# Mutating a nanobody against HypA

The target was hydrogenase maturation factor HypA from a Thorarchaeota archaeon.

Target sequence: MHEFSAACSIVDAALEGAKGHDIKRITSVNIDLGEFTFLIPEQLAFNFEIASQNTILEGAELKISPVKGRLLCSECGYEGEVEPDPDVPEQIAMFAPMKCPKCGSSATEITGGKEFVITNIEAEVAT

Starting nanobody, numbered sequentially rather than by an antibody scheme: QVQLVESGGGLVQAGGSLRLSCAASGRGFIIYNMGWFRQAPGKEREFVAAINWNDGSTYYADSVKGRFTISRDNAKNTVYLQMNSLKPEDTAVYYCAAKILERDGFKFTPRDYWGQGTQVTVSS

Folding the sequences together gives this model.
């Protein structure tokens, strides 16, 4: 399951970030999550709960800030939001260029929605 | 940073078989999907087959259903394409492709990787 592997990576990154600090436990992790990562927020949060067990993240909240897809079309000049096409199988969509929602051209660039980053970690420090 | 290394291409007579392999190597990455595309001379690159890395679900182009089988070895980060009952129209350069998530600190970067391609030639 994609979300479980991603959740484990979030836990690993948070644990690495806590090294060298006297941290008692981590209480929350904030991430920005773009639509074009194709990670489902609810599934990611569920798998984070599982992956955080028996670590200093156990019981921590995964706070997900969704980021809308954005596209620039070089043919017609459209610049704006775009959504992934739910009818295209992920296995095909992963390598096809997004079509412009205004003109249908494949001459496009995704300018937002690929974010996957921990933006904040809240923790209880010792003493 | 990930490298895809393809192998197994070659020349085969119609009705024959070939097995393509593609291994992903590197560190700090998660494979989401791997698959195969092909491009014949003068044609656009077309989808052949793909496999979801975690649950093993597969998807095939209509032109290869029943003849080609995609599979994976999770331990070796390797995808395979078993090509049976090959036809002259299967002649193409076959490209391995992968959707991969790479970690660098607190940033996780989705990346699409392509192999260099391997030639498959099916003689009549």

All structures and binding changes described here were computed, not measured in the laboratory.

## 1. A98L/Y113V

Predicted binding strength for the A98L/Y113V variant seemed level with the starting design. Both positions lay at the margin in CDR3: residue 98 only grazed target F95 as alanine or leucine, and residue 113 made no lasting contact. Neither mutation was kept.

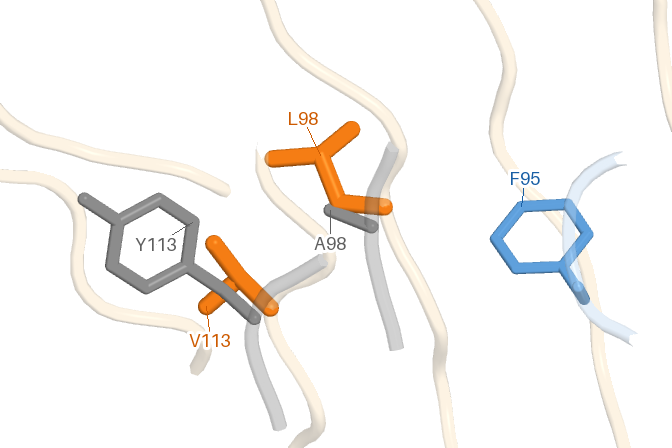
A98L/Y113V near target F95, with old side chains gray, new ones orange and target residues blue. Dashes in these pictures mark polar contacts in a single prediction; a bond that most other predictions lack is treated as absent in the text.

## 2. N33V/N52D

Here N33V/N52D raised predicted binding, giving a new incumbent. In CDR1, N33 had rested on target M94, whereas valine packed against Q91 and F95, plausibly suiting this largely nonpolar patch. In CDR2, aspartate turned a glancing contact with target Q91 into a hydrogen bond. Binder Y59 also bonded to Q91 but left target I92.

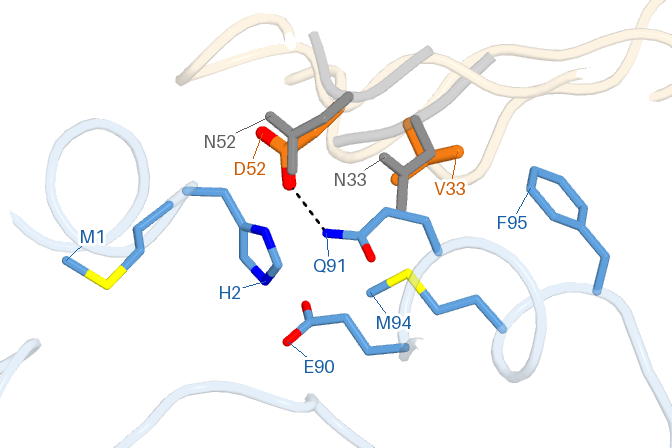
N33V/N52D with target M1, H2, E90, Q91, M94 and F95.

## 3. Y32F/A97G

Introducing Y32F/A97G brought no shift in predicted binding, and the incumbent stayed. In CDR1, phenylalanine kept the tyrosine's contact with target H2 but lost M94. In CDR3, removing alanine's methyl group left little contact with target F95. Both small losses appeared tolerable.

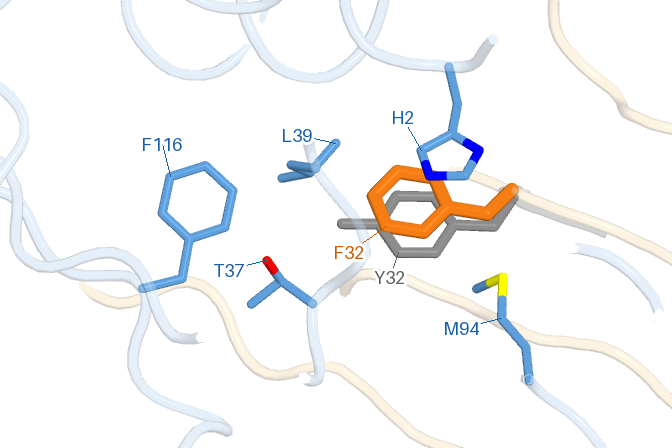
Y32F with target H2, T37, L39, M94 and F116.

## 4. D52Y/F106M

Compared with the incumbent, D52Y/F106M was predicted to bind worse and was dropped. No reliable pose emerged. D52 had hydrogen-bonded to target Q91, while F106 in CDR3 had lain against target A13, G17, I118 and I121. Tyrosine may have crowded the first site, or flexible methionine may have filled the second poorly.

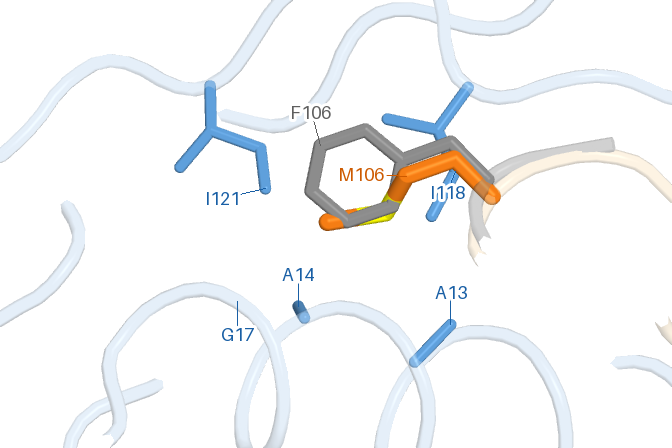
F106M with target A13, A14, G17, I118 and I121.

## 5. Y32T/N54H

With Y32T/N54H, the binder appeared in the model to bind less tightly, and the pair was discarded. Y32 had covered target H2 and M94, and N54 in CDR2 had hydrogen-bonded to target S5 and the M1 backbone. Threonine offered less surface and histidine more bulk, but without a dependable pose neither could be blamed.

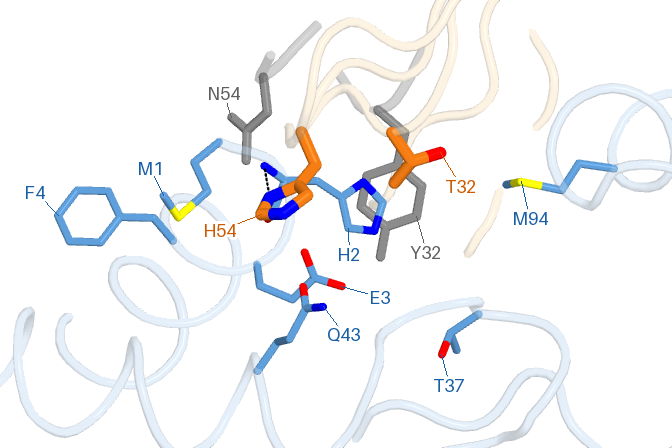
Y32T/N54H with target M1, H2, E3, F4, T37, Q43 and M94.

## 6. I30P/D52N

Carrying I30P/D52N, the binder was expected to attach as firmly as the incumbent, which remained. Proline in CDR1 gave up isoleucine's packing on target S5. Binder residues 52 and 59 lost their hydrogen bonds to target Q91, while L101 and F108 gained contacts with target A6 and A13. Those bonds therefore seemed dispensable, although the gains may have compensated.

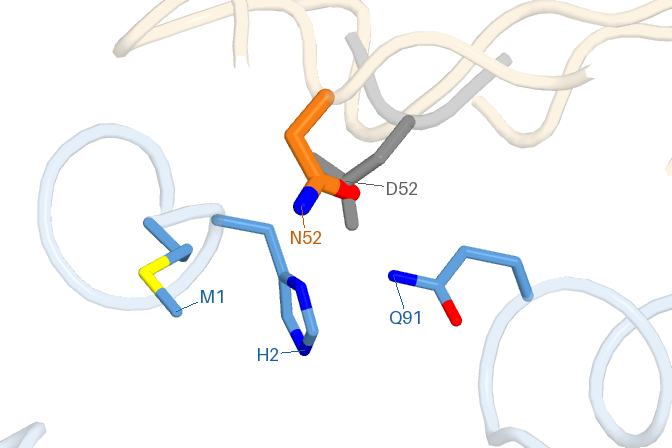
D52N with target M1, H2 and Q91.

## 7. Y32L/F106L

Predicted binding strength for Y32L/F106L seemed lower than for the incumbent, so it was set aside. The model could not place this variant with confidence. Leucine replaced one ring lying on target H2 and M94 and another between the target's A13 helix and I118 strand. Hydrophobicity alone was apparently insufficient at one or both sites.

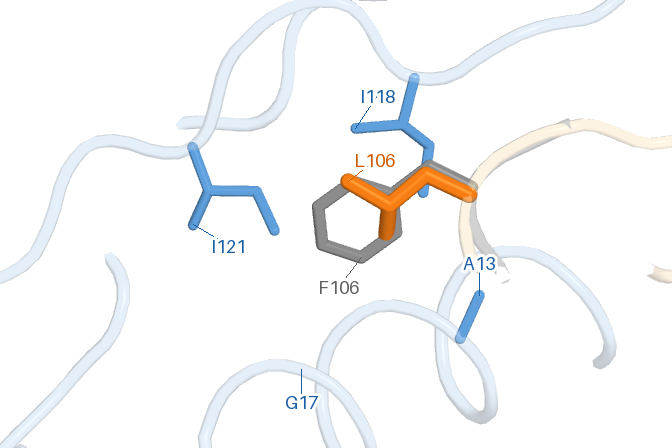
F106L with target A13, G17, I118 and I121.

## 8. K99A/K107R

Here K99A/K107R raised computed binding, and both CDR3 mutations were carried forward. Alanine lost lysine's hydrogen bond to the target M94 backbone but still packed on M94 and F95, perhaps avoiding the cost of burying a charge. Arginine settled against target V117, which K107 had only brushed. Binder D52 gained a hydrogen bond to target H2.

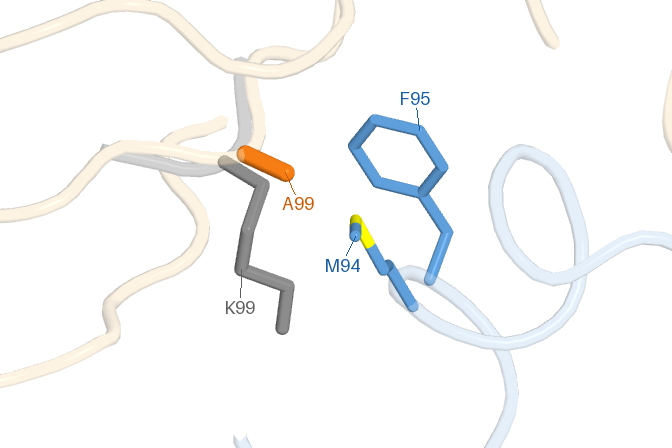
K99A with target M94 and F95.

## 9. Y32F/N54S

Introducing Y32F/N54S improved predicted binding, and this variant became the incumbent. F32 retained the packing on target H2 and M94 and added a backbone hydrogen bond to H2. Serine preserved asparagine's contacts with target M1, though binder R107 slipped off target V117. Y32F had brought no gain alongside A97G, so the benefit may have depended on serine or the altered surroundings.

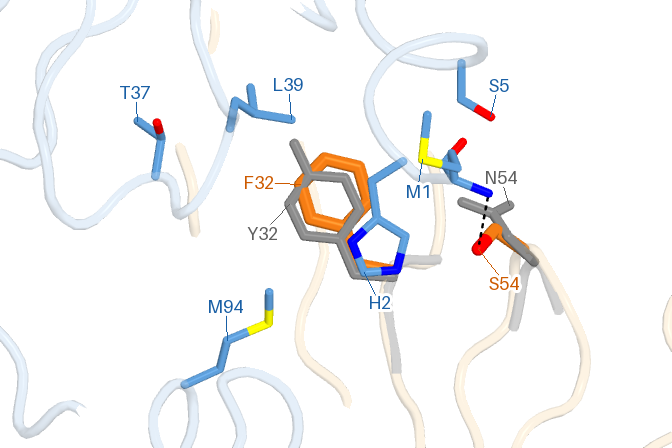
Y32F/N54S with target M1, H2, S5, T37, L39 and M94.

## 10. F32E/F108I

Against the incumbent, the predicted binding of F32E/F108I was judged far worse, and it was rejected. Glutamate hydrogen-bonded to target H2 but lost the ring's packing on H2 and M94. In CDR3, isoleucine kept the backbone bond to target F116 but no longer reached I118. Binder D52 also left target H2, and binder L101 shifted from target F116 to A6. Lost nonpolar coverage was a likely cause.

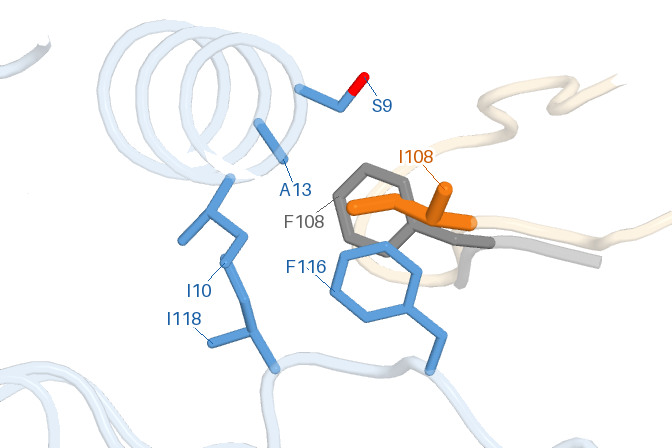
F108I with target S9, I10, A13, F116 and I118.

## 11. Y59R/R103F

With Y59R/R103F, the binder appeared in the model to bind far less tightly, leaving the incumbent unchanged. No trustworthy pose was found. Y59 in CDR2 had packed on target P89 and Q91 and hydrogen-bonded to Q91. R103 in CDR3 had touched target A13 and formed a salt bridge with E16, which phenylalanine could not reproduce.

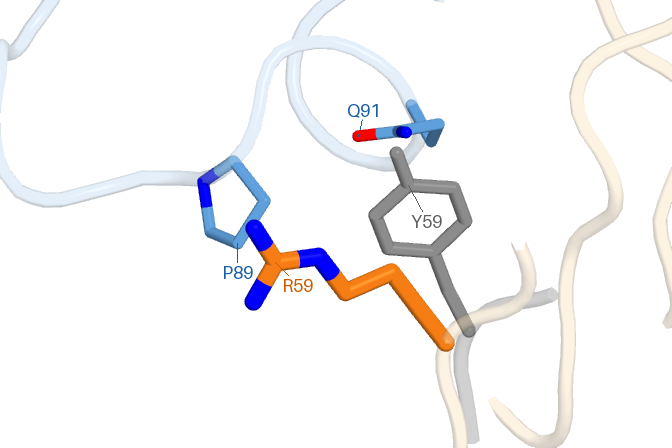
Y59R with target P89 and Q91.

## 12. P110L

Carrying P110L, the binder was predicted to attach more firmly, and this single CDR3 mutation was kept. Proline had only skimmed target T37 and K114. Leucine packed against target T37, F38 and M94 and formed a backbone hydrogen bond with K114, probably helped by the amide hydrogen that proline lacks. Binder R107 regained target V117 and made a salt bridge with E115, while binder F108 lost target I10.

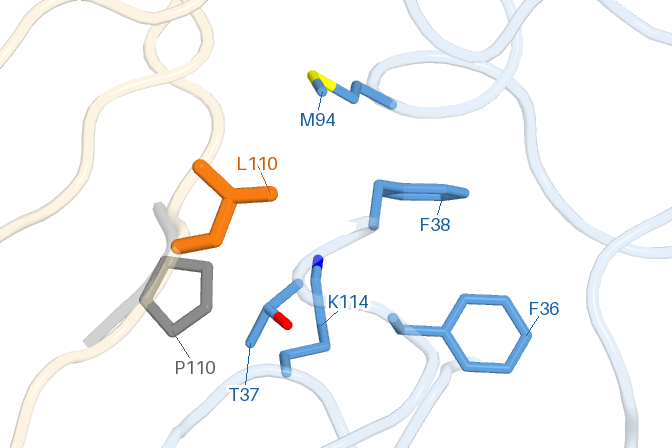
P110L with target F36, T37, F38, M94 and K114.

## 13. F32I/A97S

Predicted binding strength for F32I/A97S seemed lower than for the incumbent, and neither mutation survived. Isoleucine still touched target H2 and M94 but lost L39 and the backbone bond to H2. Serine stayed against target F95, placing a hydroxyl beside a nonpolar ring. Either change could have been costly.

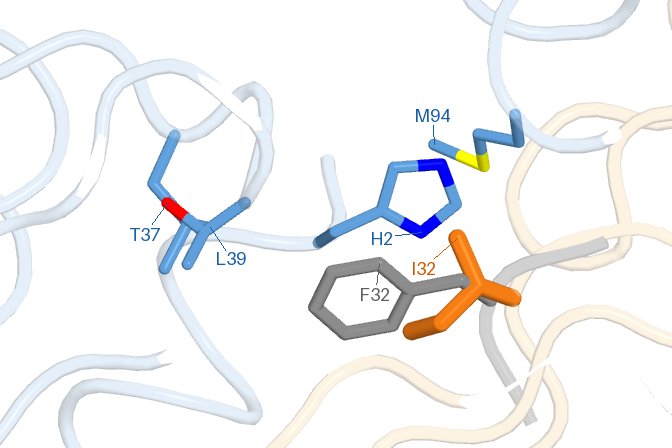
F32I with target H2, T37, L39 and M94.

## 14. R103N/D112E

Here R103N/D112E kept computed binding steady and was not adopted. Asparagine lost arginine's contacts with target A13 and E16. In CDR3, E112 still packed on target F95 but lacked aspartate's salt bridge to target K114. Both bridges thus seemed expendable, pointing to Y59R, or the phenylalanine itself, as the problem in variant 11.

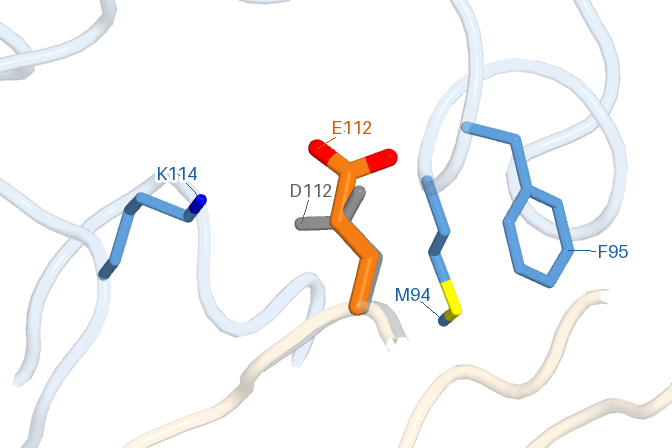
D112E with target M94, F95 and K114.

## 15. S54G/F106Y

Introducing S54G/F106Y produced no shift in predicted binding, so the incumbent stood. Glycine lost serine's hydrogen bond to target M1, while binder D55 gained contact with M1. Tyrosine lost target G17 but kept A13, I118, I121 and the backbone bond to I118, consistent with a site that accepts either ring.

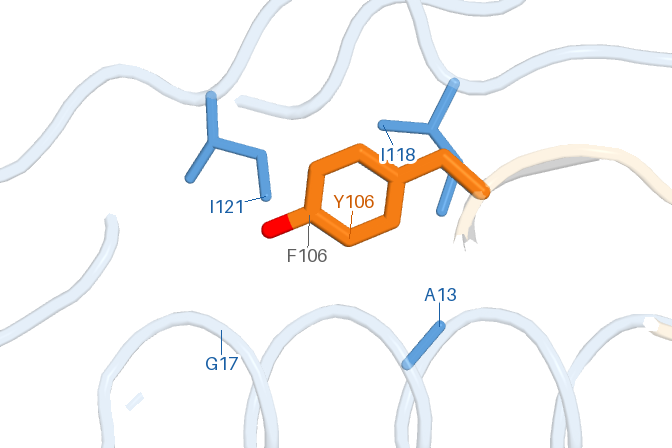
F106Y with target A13, G17, I118 and I121.

## The resulting design and what the predictions favor

Variant 12 was best overall, combining Y32F/N33V/N52D/N54S/K99A/K107R/P110L. Its modelled interface was confident, and it was predicted to bind far better than the starting nanobody.

Final sequence: QVQLVESGGGLVQAGGSLRLSCAASGRGFIIFVMGWFRQAPGKEREFVAAIDWSDGSTYYADSVKGRFTISRDNAKNTVYLQMNSLKPEDTAVYYCAAAILERDGFRFTLRDYWGQGTQVTVSS

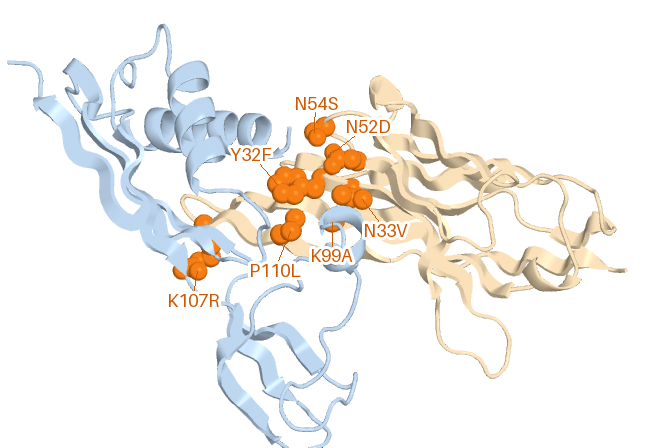
The final complex, with the target pale blue, the binder pale orange and mutated side chains as orange spheres.

The predictions favored a CDR3 that paired its backbone with target K114, F116 and I118, using binder positions 110, 108 and 106. Leucine at 110, reaching target T37, F38 and M94, was the only gain isolated to one mutation. The other preferences were inferred from paired changes: aromatic rings at binder 106 and 108 over the target's helix and strand, another at 32 against target H2 and M94, and tyrosine at 59 beside target P89 and Q91.

Small nonpolar side chains at binder 33 and 99 suited target M94 and F95. Compact residues at binder 52 and 54, and arginine at 107 beside target E115, were also compatible with stronger predicted binding.

The predictions argued mainly against trading the interface rings for aliphatic, polar or charged side chains, and more tentatively against bulk at binder 52 and 54. The salt bridges to target E16 and K114 appeared to matter less than nonpolar packing and backbone pairing.